The starting design was an antibody Fv modelled against human RNA-binding protein 26 (RBM26), where it sat mostly on a loop and the adjoining strand.

Target sequence: TKLELRKVPPELNNISKLNEHFSRFGTLVNLQVAYNGDPEGALIQFATYEEAKKAISSTEAVLNNRFIKVYWHRE

Starting design: VH: QVQLQESGAGLVKPSETLSLTCGVAGGSFSGYYWSWIRQPPGKGLEWIGEIYHSGSTNYNPSLKSRVTISVDTSKSQFSLKLSSVTAADTAVYYCARSPFFDYVDTGWFDYWGQGTLVTVSS VL: DIQMTQSPSILSASVGDRVTITCRASQSIDSWLAWYQQKPGKAPTLVIYDASSLESGVPSRFSGTESGTEFTLTISSLQPDDFATYYCQQYDRYPLTFGQGTKLEIK

Predicted complex (target, then binder):
Amino acid sequence: TKLELRKVPPELNNISKLNEHFSRFGTLVNLQVAYNGDPEGALIQFATYEEAKKAISSTEAVLNNRFIKVYWHRE
Amino acid sequence: QVQLQESGAGLVKPSETLSLTCGVAGGSFSGYYWSWIRQPPGKGLEWIGEIYHSGSTNYNPSLKSRVTISVDTSKSQFSLKLSSVTAADTAVYYCARSPFFDYVDTGWFDYWGQGTLVTVSS
Amino acid sequence: DIQMTQSPSILSASVGDRVTITCRASQSIDSWLAWYQQKPGKAPTLVIYDASSLESGVPSRFSGTESGTEFTLTISSLQPDDFATYYCQQYDRYPLTFGQGTKLEIK
Repeated sequence: TKLELRKVPPELNNISKLNEHFSRFGTLVNLQVAYNGDPEGALIQFATYEEAKKAISSTEAVLNNRFIKVYWHRE
Repeated sequence: QVQLQESGAGLVKPSETLSLTCGVAGGSFSGYYWSWIRQPPGKGLEWIGEIYHSGSTNYNPSLKSRVTISVDTSKSQFSLKLSSVTAADTAVYYCARSPFFDYVDTGWFDYWGQGTLVTVSS
Repeated sequence: DIQMTQSPSILSASVGDRVTITCRASQSIDSWLAWYQQKPGKAPTLVIYDASSLESGVPSRFSGTESGTEFTLTISSLQPDDFATYYCQQYDRYPLTFGQGTKLEIK
């Protein structure tokens, strides 16, 4: 249910911007900016797997930046 | 096979606007980023910017204040306008395609137009 | 912006030679690098993508490798058709940037 972002430009790596983009795929239950000490990293957690799958499968670039990397989070 | 073709005026006066169109044939317009790239004579390549079929754009910051890229999906065309040109804008202008599709972020250019020389001269 | 620095600027070689062109990124770009070949009066054509993957239809004498921020294009046995200018290009982040080019000339 968790997605990890990498290479988010620091000026876009904030709760407001990430929530604006990701909330259209489902209910966000956790959102962390500068994840794990990485100013370009973020963690996005949806309420369900299907919502997370919808988000990672989107053909729409995250924050209009196609080079932001989206991965399934691994514990 | 996808084919890209640049068209527009080859001579533009200083301070005016450079305007080019790229026609795309032989493939889907959706699911790709469409770029303009230029090359001054005898010099290297400079990425100007890109557009997605939705109309979303990203521009090279060095040119952002003067660049507009637009798309007409019904005609499978996208265009470049570069305002306030000077002699430094003389270059061969290429249109090019990058895939952006399901789980694969690509930023290479797999198809290029033939290029069109635009000269900025009084 | 990520600066891509190619070396050498000009490389003179003979048919049959093994040649190596390098490209250095000013910061980490993972494997997100492409190589292009450009002949006079023509558009660039893709040779290598993802640092080491050979584009369809490109002869197997071309190869790409990476080590850290340094990327290498190698032609194992130079053919007459290979005399051209070569560019690297990063696609790790905006703006997309190219190296300044390496002109491969006949000796």

Numbering is sequential along each chain. Target Arg66 lay against heavy-chain Tyr33 and formed a salt bridge with heavy-chain Glu50, while light-chain Tyr91, Tyr94 and Leu96 surrounded target Phe67. Further salt bridges reached target Lys7, Glu40 and Lys69. All structures and binding outcomes here were computed, and none was measured at the bench.

## Mutant 1: CDR-H3 and CDR-L3

In heavy-chain Val104Thr + light-chain Leu96Phe, the valine had lacked a consistent partner and the leucine had rested on target Phe67. Predicted binding was essentially unchanged, so the starting Fv remained the working design.

The threonine met target Tyr71 and the phenylalanine touched target Arg66 and Phe67. Losses elsewhere, including the salt bridge from heavy-chain Asp105 to target Lys69, may have offset this.

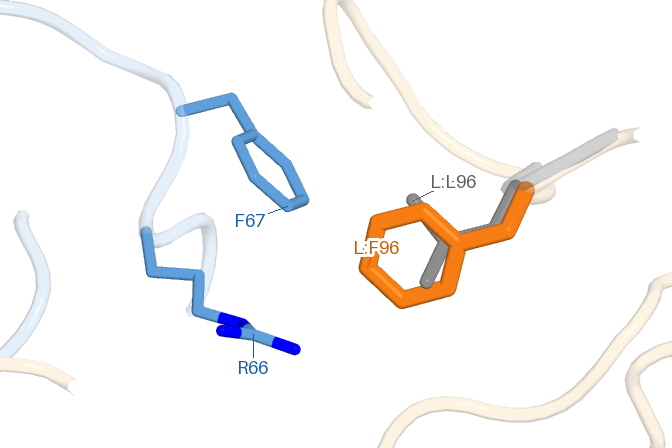
Light-chain Leu96Phe beside target Arg66 and Phe67, with the old side chain gray, the new one orange and the target blue. In every panel, a dashed line is a polar contact in that particular model; some don't hold up in repeat predictions, and the text doesn't count them.

## Mutant 2: around target Arg66

Next came heavy-chain Tyr33Asp + Glu50Asp + Tyr52Gln with light-chain Asp30Glu. The first two positions had held target Arg66, the third had hydrogen-bonded to the target Thr59 backbone, and the last had no stable contact. This mutant was predicted to bind more weakly and was dropped.

Its placement was too uncertain to read contacts from. Removing two aromatic rings and shortening the acid plausibly undermined the site, but no single change could be blamed.

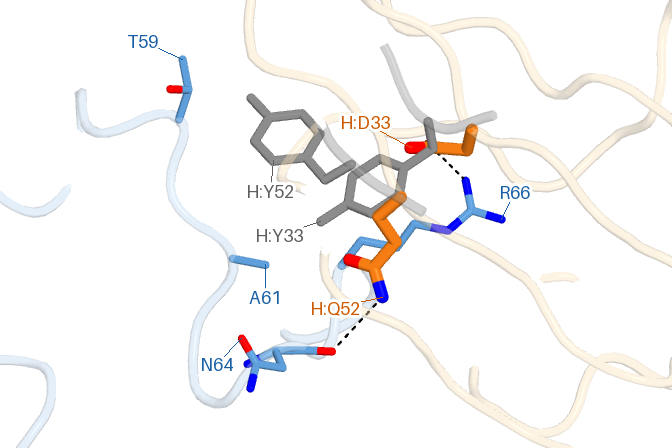
Heavy-chain Tyr52Gln + Tyr33Asp with target Thr59, Ala61, Asn64 and Arg66.

## Mutant 3: mainly CDR-H3

This mutant combined heavy-chain Gly31Asn + Phe101Tyr + Asp102Lys + Val104Thr with light-chain Asp50Lys. Heavy-chain Asp102 had grazed target Ser57 and Thr59, and the others had no lasting contacts. Predicted affinity rose sharply, making this the working design.

Heavy-chain Asn31 now lay against target Thr59, and heavy-chain Lys102 hydrogen-bonded to the target backbone at Ala55, Ser58 and Glu60. Heavy-chain Tyr101 and Thr104 made backbone hydrogen bonds with target Lys69, which lost its salt bridge to heavy-chain Asp105. Light-chain Lys50 found no partner. CDR-H3 probably fitted better along the target strand, although the credit belonged to the whole set.

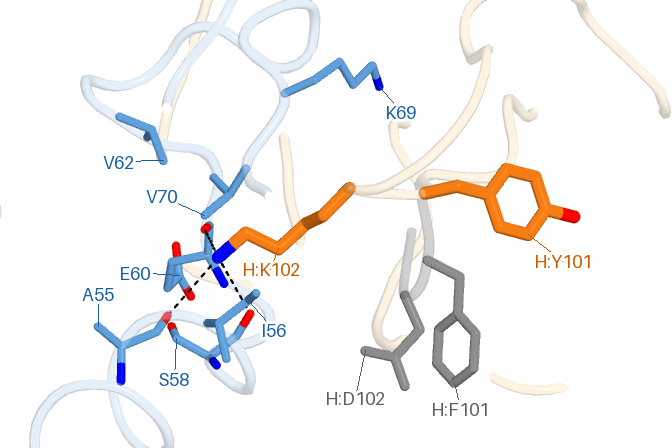
Heavy-chain Asp102Lys + Phe101Tyr, with the old binder overlaid on the new pose, near target Ala55, Ser58, Glu60 and Lys69.

## Mutant 4: CDR-H2 and CDR-H3

Heavy-chain His53Lys + Thr57Asn + Tyr103Met replaced residues that had, respectively, brushed target Glu60, made a backbone hydrogen bond with target Asn64 and leaned on target Tyr71. The predicted effect was neutral, and nothing was kept.

The lysine only skimmed target Thr59, while the other two preserved the old contacts. A backbone bond can survive a side-chain swap, and methionine apparently supplied enough nonpolar surface.

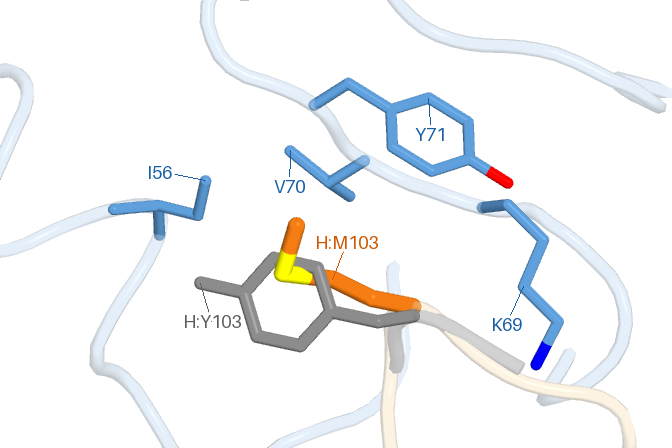
Heavy-chain Tyr103Met with target Ile56, Lys69, Val70 and Tyr71.

## Mutant 5: the CDR-L3 tyrosines

Before light-chain Tyr91Ile + Tyr94Ser, the first tyrosine had only grazed target Phe67, while the second had covered target Asn65 and Phe67. The mutant came out level in the prediction and was set aside.

The serine still met target Phe67, and the isoleucine lightly touched target Phe67 and Lys69. The Fv also shifted, exchanging heavy-chain contacts around target Thr59 and Asn64, which may have compensated for the missing rings.

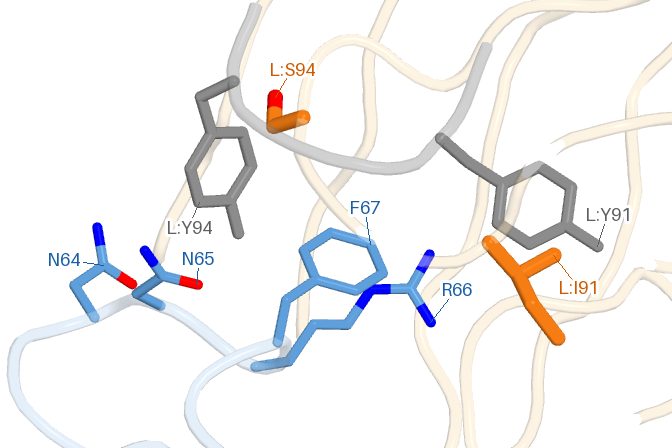
Light-chain Tyr94Ser + Tyr91Ile with target Asn64, Asn65, Arg66 and Phe67.

## Mutant 6: across the heavy-chain loops

The changes were heavy-chain Asn31Arg + Ser54Thr + Lys102Asp. The asparagine had contacted target Thr59, the serine had hydrogen-bonded to target Glu60, and the lysine had bonded to the target backbone at Ala55, Ser58 and Glu60. Together they were predicted to improve binding, and all were carried forward.

The arginine stayed on target Thr59, but neither the threonine nor the aspartate held a contact. Instead, heavy-chain Phe100 settled against target Thr59, and heavy-chain Tyr103 against target Glu60, hydrogen-bonding to its backbone. Removing the lysine may have freed that surface for the aromatics, though this change was never tested alone.

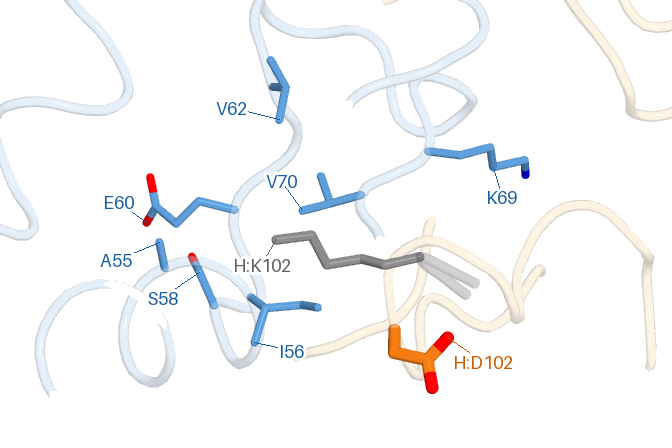
Heavy-chain Lys102Asp near target Ala55, Ser58, Glu60 and Val62.

## Mutant 7: heavy-chain positions 31 and 54

Heavy-chain Arg31Asn + Thr54Ser reverted a residue lying on target Thr59 and another without a regular partner. Predicted affinity held steady, and the working design stood.

The asparagine added a hydrogen bond to target Thr59, perhaps balanced by losses such as the salt bridge between light-chain Arg93 and target Glu40.

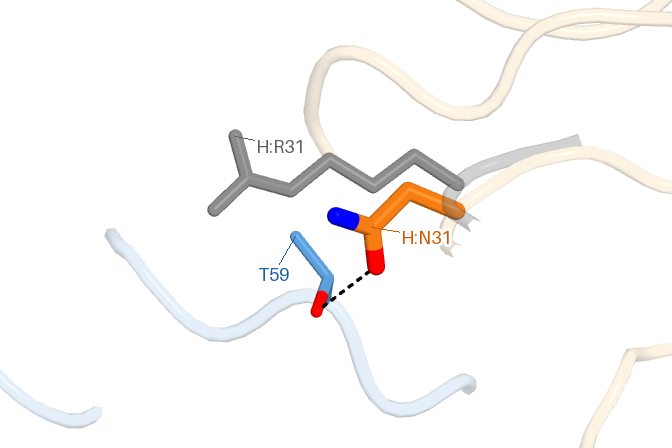
Heavy-chain Arg31Asn beside target Thr59.

## Mutant 8: heavy-chain position 54

Heavy-chain Thr54Ser was then made alone, where the threonine had no persistent contact. It made no appreciable difference to predicted binding and was not retained.

The serine was equally unengaged, suggesting that the methyl group mattered little. The salt bridge to target Glu40 again disappeared.

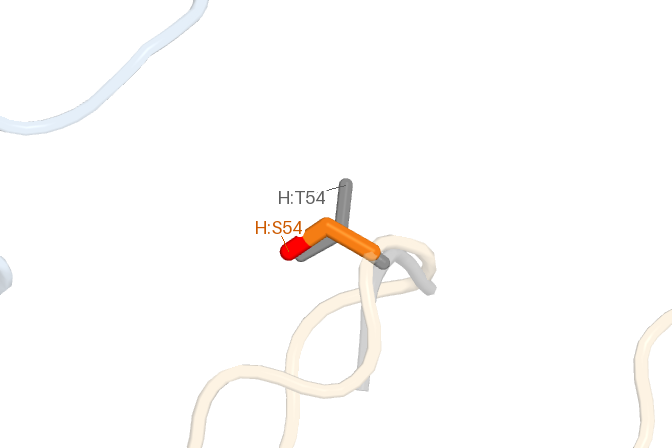
Heavy-chain Thr54Ser, with no target residue near enough to draw.

## Mutant 9: light-chain position 96

Light-chain Leu96Tyr replaced the leucine lying against target Phe67. Predicted affinity fell steeply, so the leucine stayed.

The tyrosine kept that contact and even hydrogen-bonded to target Arg66, but packing was lost between heavy-chain Thr106 and target Phe67, and between light-chain Asp92 and target Lys7. Phenylalanine had been tolerated in mutant 1, albeit in another background, so the likely problem was fitting or burying the extra hydroxyl. A new hydrogen bond does not always repay that cost.

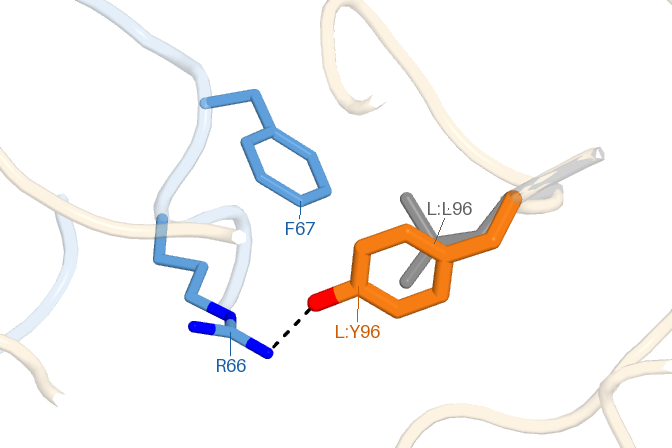
Light-chain Leu96Tyr with target Arg66 and Phe67.

## Mutant 10: reversions in both chains

Heavy-chain Arg31Asn + Thr54Ser returned with light-chain Lys50Asp. Of the old residues, only the arginine had a consistent contact, with target Thr59. The prediction was roughly a tie, leaving the working design in place.

The asparagine hydrogen-bonded to target Thr59 again. The other two positions remained unengaged, which probably explained why a charge reversal was tolerated.

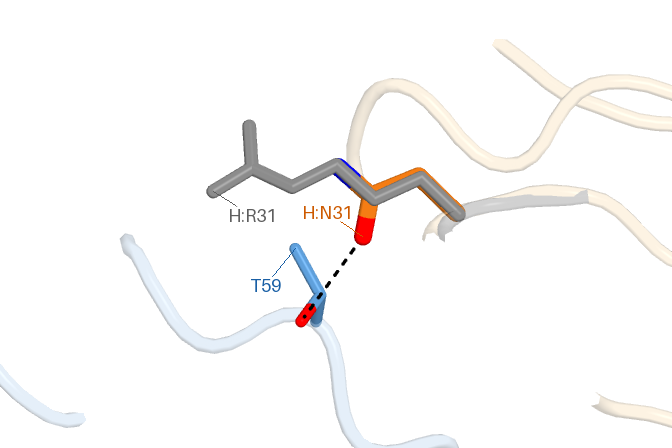
Heavy-chain Arg31Asn next to target Thr59.

## Mutant 11: heavy-chain positions 53 and 102

Heavy-chain His53Tyr + Asp102Ser altered two residues that had no dependable target contact. Modelled binding was about the same, and the pair was not adopted.

The tyrosine just reached target Thr59 and Glu60, and the serine found no partner, so presumably little useful surface was added.

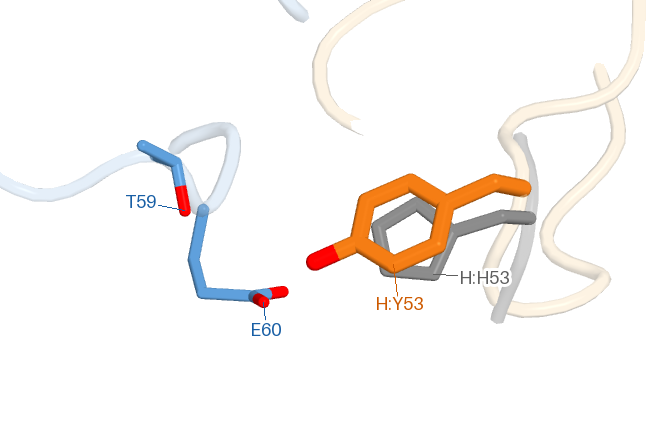
Heavy-chain His53Tyr near target Thr59 and Glu60.

## Mutant 12: heavy-chain positions 31 and 102

Heavy-chain Arg31Asn + Asp102Ser replaced the arginine on target Thr59 and the unpartnered aspartate. It came out slightly ahead in the prediction and became the working design.

The asparagine both touched and hydrogen-bonded to target Thr59, while the serine stayed free. That bond had also appeared in neutral mutants, so the contacts did not fully explain this small gain.

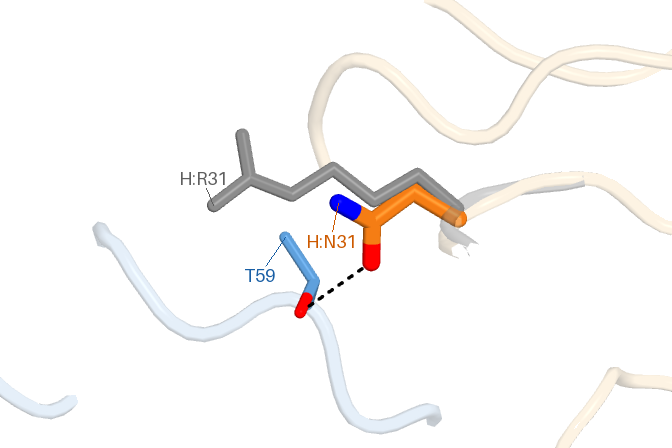
Heavy-chain Arg31Asn with target Thr59.

## Mutant 13: an acid at light-chain position 93

Light-chain Arg93Asp reversed a charge that had paired with target Glu40 but also sat near the positive target Lys7. Predicted affinity hardly moved, and arginine was retained.

The aspartate merely brushed target Asn65 and Phe67. Losing an attraction and a repulsion together may have cancelled out.

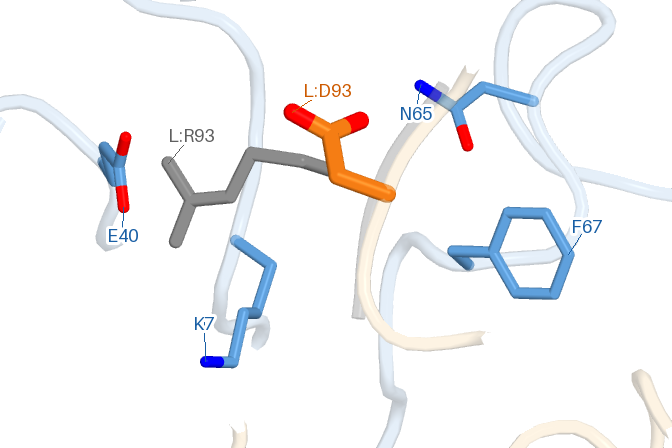
Light-chain Arg93Asp with target Lys7, Glu40, Asn65 and Phe67.

## Mutant 14: an amide at light-chain position 93

Light-chain Arg93Gln neutralized the same arginine near target Lys7 and Glu40. The predicted effect was negligible, and the change was left out.

The glutamine made only glancing contact with target Phe67. With positive, negative and neutral residues faring alike, this position seemed to contribute little overall.

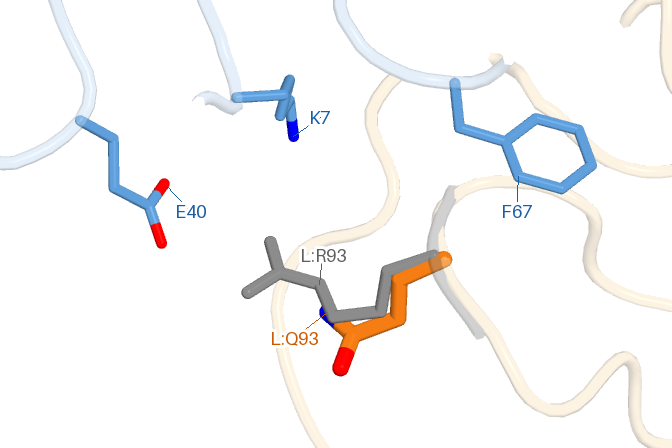
Light-chain Arg93Gln with target Lys7, Glu40 and Phe67.

## What the predictions favored

Mutant 12 was the best design, predicted to bind far more tightly than the start, with a confidently modelled interface. It carried heavy-chain Gly31Asn + Ser54Thr + Phe101Tyr + Asp102Ser + Val104Thr and light-chain Asp50Lys.

Final design: VH: QVQLQESGAGLVKPSETLSLTCGVAGGSFSNYYWSWIRQPPGKGLEWIGEIYHTGSTNYNPSLKSRVTISVDTSKSQFSLKLSSVTAADTAVYYCARSPFYSYTDTGWFDYWGQGTLVTVSS VL: DIQMTQSPSILSASVGDRVTITCRASQSIDSWLAWYQQKPGKAPTLVIYKASSLESGVPSRFSGTESGTEFTLTISSLQPDDFATYYCQQYDRYPLTFGQGTKLEIK

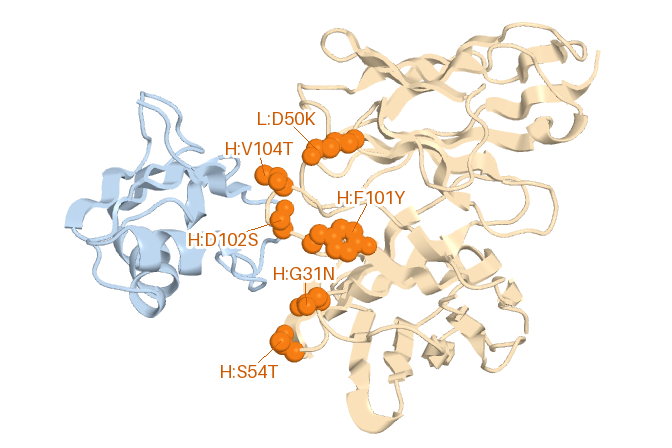
The final complex, with the target pale blue, the binder pale orange and side chains differing from the start as orange spheres.

The predictions favored holding target Arg66 with an aromatic ring and an acid, heavy-chain Tyr33 and Glu50, supported by the small polar heavy-chain Ser98 and Thr106. Target Phe67 suited nonpolar neighbors, such as light-chain Leu96. The target surface from Ile56 to Val62 was covered by aromatic heavy-chain Phe100 and Tyr103, with heavy-chain Asn31 and Tyr52 hydrogen-bonding to target Thr59. At the edges, heavy-chain Thr104 met target Tyr71, and acidic light-chain Asp30 and Asp92 paired with target Lys7.

Heavy-chain positions 53 and 54 and light-chain positions 50 and 93 tolerated the alternatives tried, while a short side chain looked tentatively preferable to lysine at heavy-chain position 102. The predictions argued against tyrosine at light-chain position 96, and against replacing heavy-chain Tyr33, Glu50 and Tyr52 together with smaller polar residues.